# Designing a nanobody against a DUF2750 domain-containing protein

The target is a DUF2750 domain-containing protein from Pseudomonadota.

Target sequence: MSNSLSPKEINDVLALDADDRYDYLVAQVVQQKKIWSLHSERGWVMVSTDQEECLPIWPDEAFATPWITEDWSDCKPVAIKLEDWIKRWLPGMQGDGIAIAVFPGNGEDGMVVDPEELRASLVEAMTAG

Starting nanobody, numbered sequentially along the chain: QVQLVESGGGLVQAGGSLRLSCAVSGRTDDVILVGWFRQAPGKEREFVAGIFVIVDLTYVADSAKGRFTISRDNAKNSVYLQMDSLKPEDTALYYCAASTRFIWYDQRRESNFQYWGQGTQVTVSS

Here is the predicted structure of the unmutated complex.
């Protein structure tokens, strides 16, 4: 698997709707064994929905990096190993009431799921071979 | 329970360097975040640097940027603070602190750290 995406590949993926971006992320995370989010000097970047704080995640650095503009210009992309994500991050997020914004698009929110829902999707994808 | 022991403090001339160590013991697998704080005479304790040990993510207070580096050695269960270009204003009692909970915001706030060492004195002379 290449470690970089072409501009056309990026644009094709970004044209997917939220459901298809969710499926793309699950497949890519299982294959690449890592998940991307953003960290600033103030803490982890969060997006708010009506009643929830959500950690945004992306399947590749290439999709997270364009978000480092304006109010987020001090952010760094951070890779999280899939094993740590499942064993430590998702349980910690569940315990703290942090939801997940899966693969926000340009100007669009991603699907918002609870940590257990994403864990189940990831585990199913890992076993479906 | 997590225990923290600092070492490496001492007297150093301005412009010099010093490396502090924080030995972490006990339930070390539960540790998510380690931070360094300092308290100068007559001042409030303030954040210096932190490391998310689960992703090797570091962050440093503005007053220490470019001069201090935080790192870890998993084999020794230790976290280090490398302090370069030291100034008299860096004179303080330096504490290592740890959290076993995720800290999503305010990662610099001392009330978010559950475990603390005894402190090690750093004195920077003119």
């Amino acid at each position: 698997m290449s470690n970089s995406l072409s501009p056309k590949e990026i644009n094709d993926v970004l044209a997917l709707d939220a459901d298809d971006r969710y499926d793309y992320l699950v497949a890519q995370v299982v294959q690449q064994k890592k998940i991307w989010s953003l960290h600033s000097e103030r803490g982890w970047v969060m997006v708010s929905t009506d009643q929830e704080e959500c950690l945004p995640i992306w399947p590749d650095e290439a999709f997270a990096t364009p978000w480092i503009t304006e109010d987020w210009s001090d952010c760094k992309p951070v890779a999280i190993k899939l094993e740590d994500w499942i064993k430590r991050w998702l349980p910690g997020m569940q315990g703290d009431g942090i939801a997940i914004a899966v693969f926000p698009g340009n100007g669009e929110d991603g699907m918002v799921v609870d940590p257990e829902e994403l864990r189940a999707s990831l585990v199913e994808a890992m076993t479906a071979g | 329970q997590v225990q923290l022991v600092e070492s490496g403090g001492g007297l150093v001339q301005a412009g010099g360097s010093l490396r502090l160590s924080c030995a972490v013991s006990g339930r070390t697998d539960d540790v998510i975040l380690v931070g360094w704080f300092r308290q100068a005479p007559g001042k409030e304790r303030e954040f210096v640097a932190g490391i998310f040990v689960i992703v090797d993510l570091t962050y440093v207070a503005d007053s220490a940027k470019g001069r201090f580096t935080i790192s870890r050695d998993n084999a020794k269960n230790s976290v280090y603070l490398q302090m370069d270009s030291l100034k008299p204003e860096d004179t303080a009692l330096y504490y290592c602190a740890a959290s076993t909970r995720f800290i999503w915001y305010d990662q610099r706030r001392e009330s978010n750290f559950q475990y603390w060492g005894q402190g090690t004195q750093v004195t920077v002379s003119s």

Every structure and outcome here is computed by a prediction model, with nothing measured in a laboratory.

## F52N + Y105F

Q: What happens with a polar asparagine in CDR2 and one hydroxyl fewer in CDR3?

A: The design comes out far behind the starting baseline in the prediction, with no reliable pose. Binder Phe52 originally rests against target Trp44, while binder Tyr105 touches target Met46 and hydrogen-bonds to Glu53. Losing either the ring or the hydroxyl could be responsible.

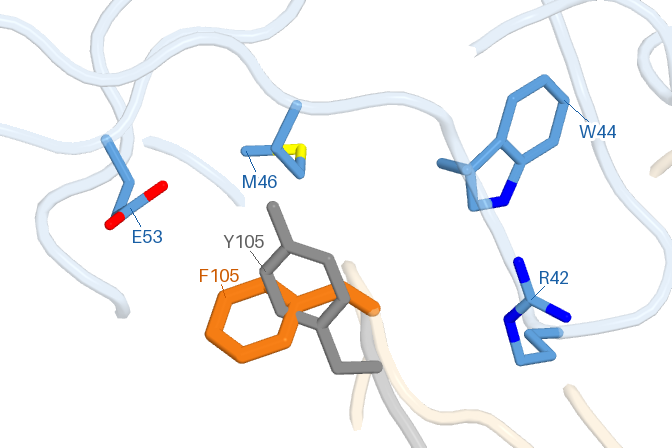
Y105F beside target Arg42, Trp44, Met46 and Glu53, with the old side chain gray, the new one orange and target residues blue. Only one of the repeated predictions is pictured each time, with dashes for its possible hydrogen bonds; a bond that most other predictions lack is treated as absent in the text.

## I103F + Y105I

Q: How do phenylalanine at 103 and isoleucine at 105 fare in CDR3?

A: They are predicted to be deleterious, and the placement becomes uncertain. Binder Ile103 only grazes target Trp44, and isoleucine at 105 cannot reproduce tyrosine's hydrogen bond to target Glu53. The swaps' effects cannot be separated.

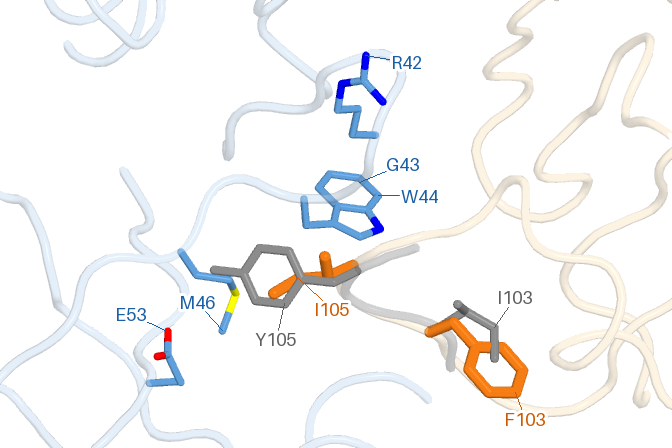
Y105I and I103F with target Arg42, Gly43, Trp44, Met46 and Glu53.

## L57V + Y105E

Q: What about a shorter side chain in CDR2 and an acid in CDR3?

A: This design is predicted to bind more tightly and becomes the baseline. Binder Val57 keeps leucine's contacts with target His39, Trp44 and Val78 and adds Lys76, whose backbone now hydrogen-bonds with binder Thr58. Binder Glu105 still touches target Met46 but sits near the like-charged Glu53. Valine plausibly supplies the gain, though this pairing cannot establish that.

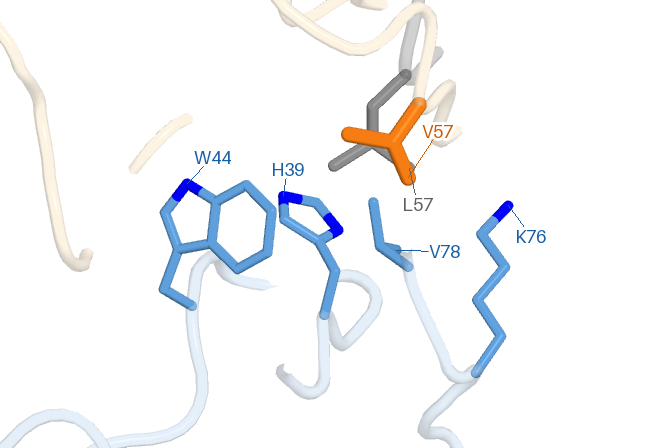
L57V with target His39, Trp44, Lys76 and Val78.

## Y59R + I103A

Q: What do arginine at 59 and alanine at 103 bring?

A: The pair falls far behind in the prediction, with no dependable pose. In the baseline, binder Tyr59 lies against target His39 and Glu41, and binder Ile103 skims target Trp44. Arginine might seem a good partner for Glu41, but the accompanying swap obscures its effect.

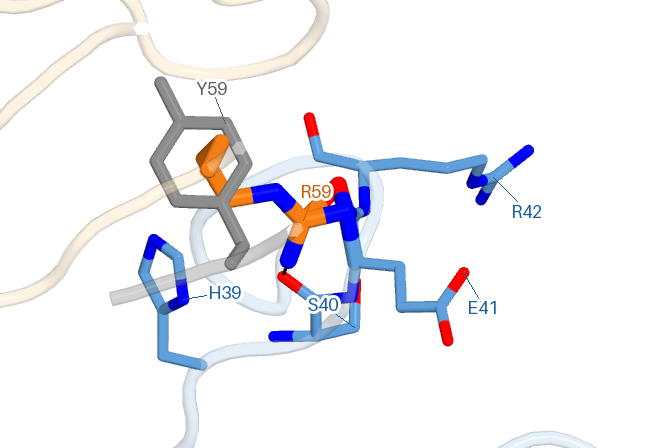
Y59R with target His39, Ser40, Glu41 and Arg42.

## F102S

Q: How does serine compare with phenylalanine at CDR3 position 102?

A: It is predicted to be strongly deleterious, and the binder no longer docks convincingly. Binder Phe102 covers Arg88 and Trp89 on a target helix. A small polar side chain probably leaves that surface without a hydrophobic partner.

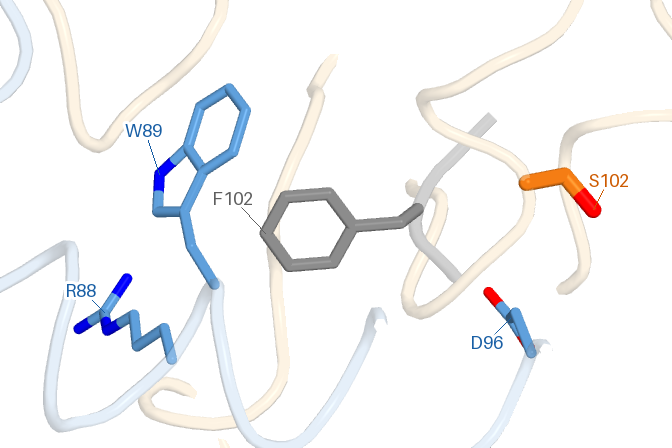
F102S with target Arg88, Trp89 and Asp96.

## F102I + E105K

Q: What if 102 becomes isoleucine while 105 reverses its charge?

A: The design comes out ahead in the prediction and is the new baseline. Binder Ile102 keeps contact with target Trp89, though not Arg88. Binder Lys105 gives up target Met46 but forms a salt bridge with Glu53, replacing a likely repulsion. Either swap, or both, could account for the gain.

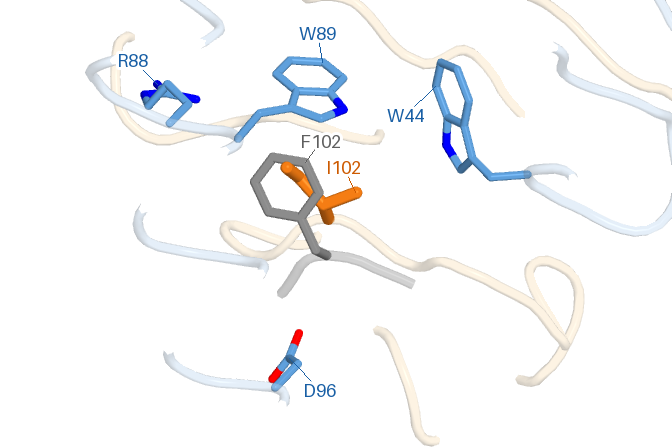
F102I with target Trp44, Arg88, Trp89 and Asp96.

## D30E + W104F

Q: What follows from a longer acid in CDR1 and a smaller ring in CDR3?

A: Together they are predicted to be neutral, so the baseline stays. Binder residue 30 just brushes target Arg88 either way. Binder Trp104 nestles among target Trp44, Met46, Leu55, Trp89, Met93 and Ile98, hydrogen-bonding to Asp96 and, backbone to backbone, to Trp44. Phe104 loses those bonds and the Met46 and Leu55 contacts but adds target Gly92. Its hydrophobic ring may preserve what matters most.

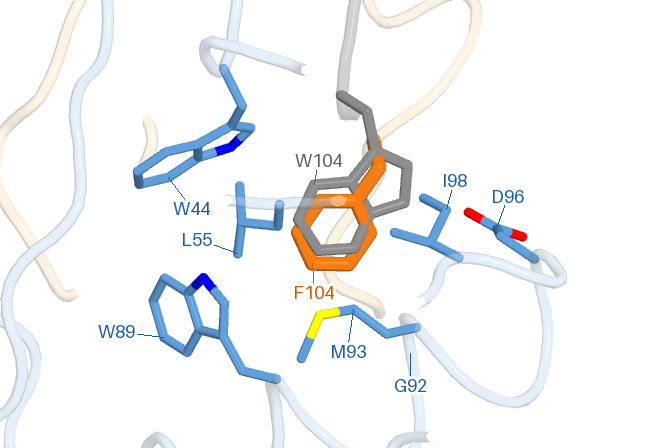
W104F with target Trp44, Leu55, Trp89, Gly92, Met93, Asp96 and Ile98.

## I103L + W104R

Q: And leucine at 103 with arginine at 104?

A: Predicted binding is much weaker, and no trustworthy pose emerges. Arginine brings a charge to the largely hydrophobic pocket that binder Trp104 fills, a likely cost even with target Asp96 nearby. Replacing binder Ile103, at the fringe of target Trp44, may also contribute.

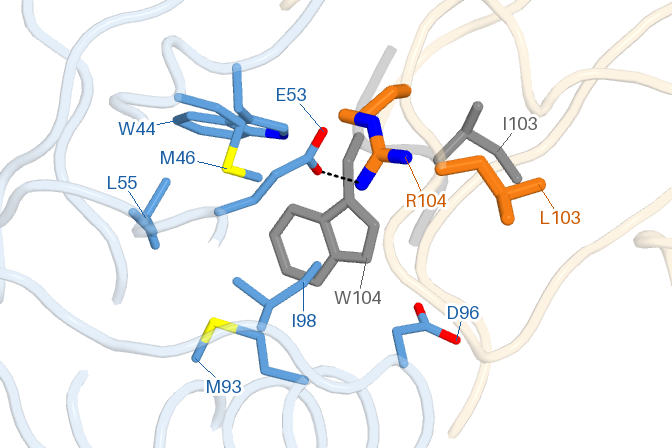
W104R and I103L with target Trp44, Met46, Glu53, Leu55, Met93, Asp96 and Ile98.

## D29Y + Q107D

Q: How does the binder respond to tyrosine in CDR1 and aspartate in CDR3?

A: It comes out behind in the prediction. Binder Tyr29 retains the backbone hydrogen bond to target Arg88 and also leans against that residue. Binder Asp107 keeps glutamine's bond to target His39 but loses those to the Ser40 and Glu41 backbone, along with contacts to Arg42 and Gly43. The shorter acid may suit this loop poorly, though it is not tested alone.

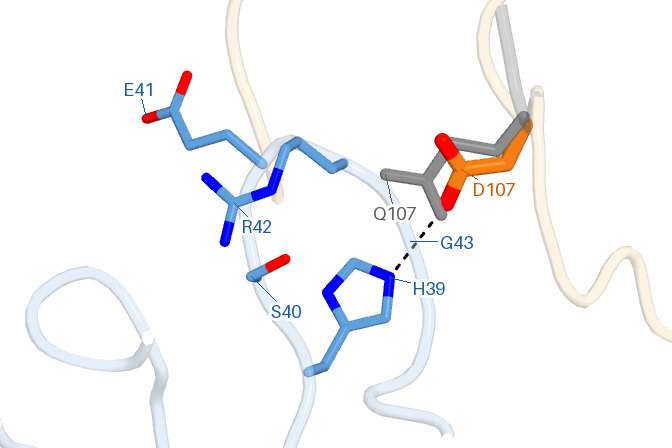
Q107D with target His39, Ser40, Glu41, Arg42 and Gly43.

## D29L

Q: What does leucine alone do at position 29?

A: The swap is predicted to be neutral and is not kept. Binder Leu29 hydrogen-bonds to target Arg88 just as Asp29 does. The bond involves backbone, which probably explains why it survives different side chains.

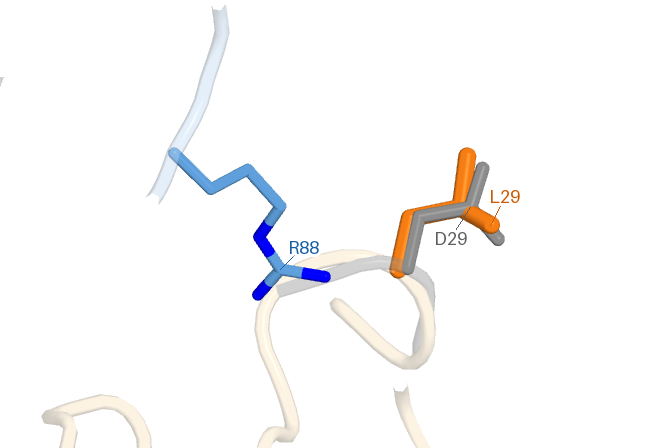
D29L with target Arg88.

## I103A

Q: What is the effect of alanine at 103 by itself?

A: The design is predicted to bind far more weakly. Both side chains make only glancing contact with target Trp44, so direct contacts do not explain the drop. Elsewhere, binder Ile54 loses target Asp84 and Arg88, and binder Trp104 loses target Met46. Ile103 may support the binding loops, which could also bear on the earlier pairs that replace it.

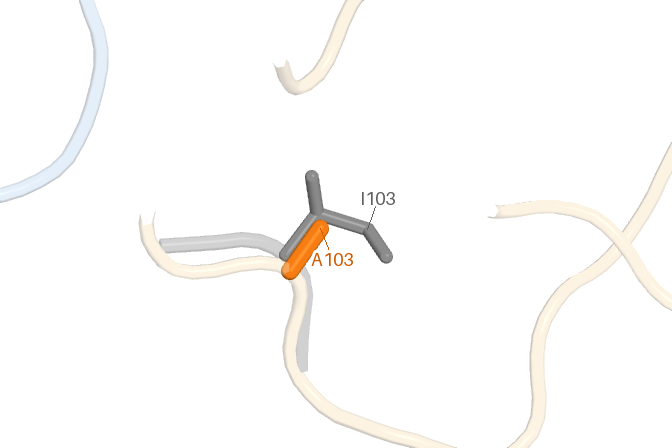
I103A, with no target residue close enough to be drawn.

## I54V

Q: What does trimming a methyl group from CDR2 position 54 do?

A: It is predicted to be beneficial, and the baseline now carries it. Binder Val54 keeps isoleucine's contacts with target Asp84 and Arg88 and also reaches Trp89, while binder Phe52 shifts from target His39 to Trp44. The smaller side chain may let CDR2 settle better against the helix.

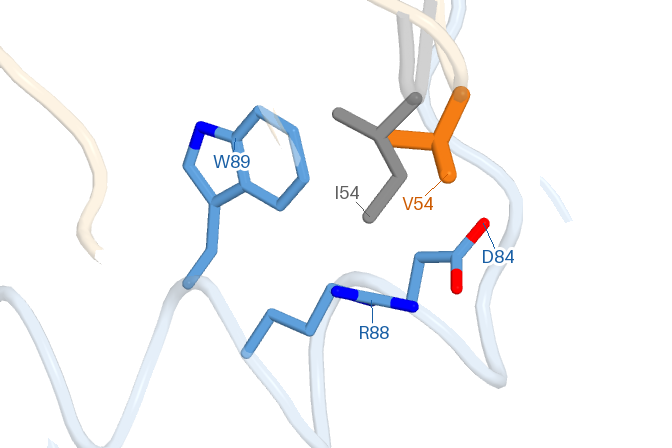
I54V with target Asp84, Arg88 and Trp89.

## F52Q

Q: How does glutamine do in place of the ring at 52?

A: The prediction is about level, leaving the baseline unchanged. Binder Phe52 rests on target Trp44, whereas Gln52 only skims His39, Trp44 and Trp89. Binder Lys105 also loses its salt bridge to target Glu53. New hydrogen bonds, from binder Tyr59 to target His39 and between the backbones of binder Asp106 and target Arg42, may compensate.

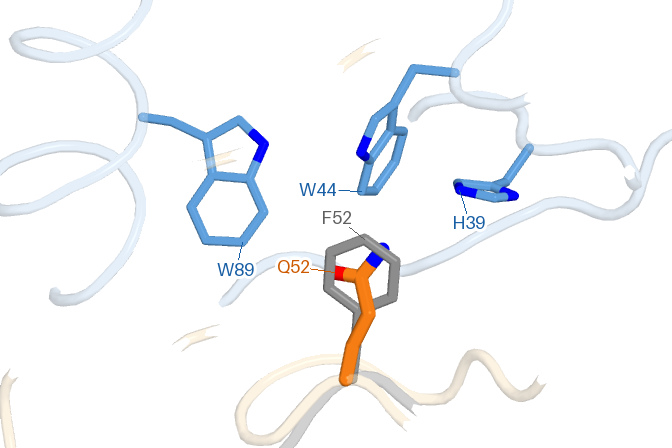
F52Q with target His39, Trp44 and Trp89.

## I102F

Q: What happens when phenylalanine returns to 102?

A: The swap is predicted to be strongly deleterious. Both residues touch target Arg88 and Trp89 here, although binder Ile32 loses its contact with Arg88. Contacts explain little, and the ring may simply fit less well. This isolates a preference for isoleucine in the current baseline.

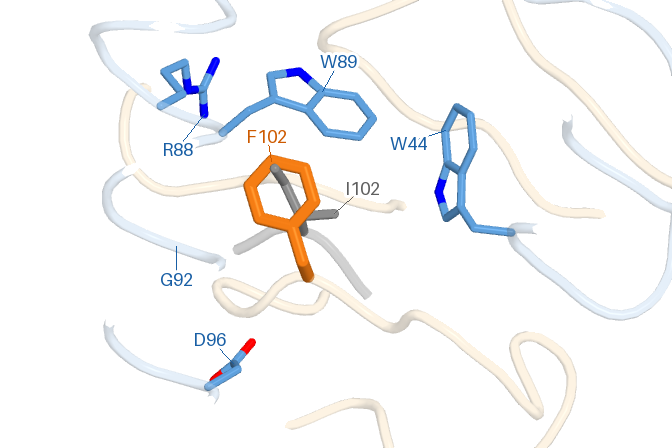
I102F with target Trp44, Arg88, Trp89, Gly92 and Asp96.

## Y59G

Q: What comes of removing the side chain at CDR2 position 59?

A: The design is predicted to bind more weakly. Neither binder Tyr59 nor Gly59 holds a steady target contact, but the salt bridge from binder Arg108 to target Glu41 disappears. The effect is probably indirect, perhaps through a more flexible backbone.

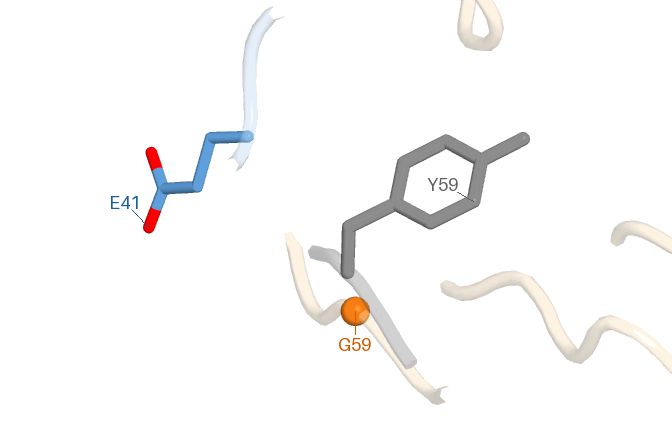
Y59G with target Glu41.

## V57L

Q: And what if leucine returns to 57?

A: It comes out far behind in the prediction. Binder Leu57 keeps valine's contacts with target His39 and Val78 and adds Lys76, while binder Val55 loses target Trp44. The longer side chain may displace its neighbours, which supports valine's role in the earlier gain.

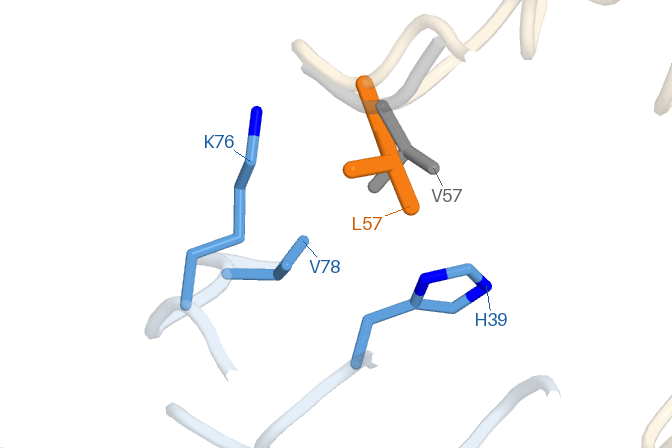
V57L with target His39, Lys76 and Val78.

## What this target wants from a binder

The best design carries I54V, L57V, F102I and Y105K. It comes out far ahead of the start in the prediction, with a confidently modelled interface.

Final nanobody: QVQLVESGGGLVQAGGSLRLSCAVSGRTDDVILVGWFRQAPGKEREFVAGIFVVVDVTYVADSAKGRFTISRDNAKNSVYLQMDSLKPEDTALYYCAASTRIIWKDQRRESNFQYWGQGTQVTVSS

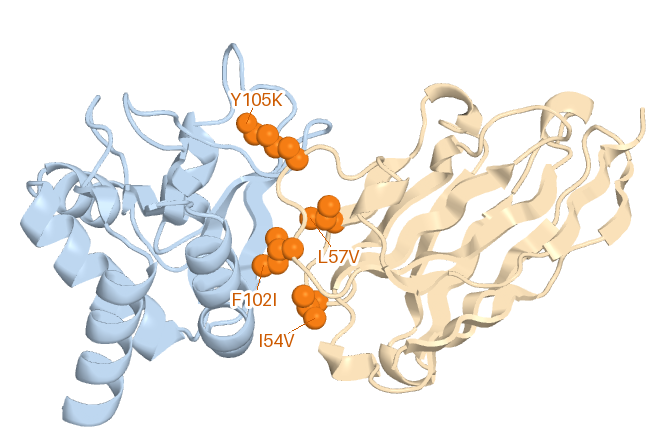
The final complex, with the target pale blue, the binder pale orange and side chains that differ from the start as orange spheres.

The predictions favor compact, branched hydrophobic side chains on the binder: Val54 and Ile102 against the target's helical Arg88 and Trp89, and Val57 against its strand residues His39 and Val78. Binder position 104 appears to need a ring for the pocket around target Trp44, Trp89, Met93 and Ile98, with phenylalanine tolerated alongside D30E.

The favored design also pairs binder Lys105 with target Glu53, binder Gln107 with target His39, and binder Lys65 and Arg108 with target Glu41, although no swap isolates these polar contributions. Binder positions 29 and 52 tolerate leucine and glutamine, respectively.

The predictions argue against extra bulk at 54, 57 and 102, serine at 102 and, less certainly, arginine at 104 or aspartate at 107. They also favor keeping binder Ile103 and Tyr59, which seem to matter despite making little direct contact with the target.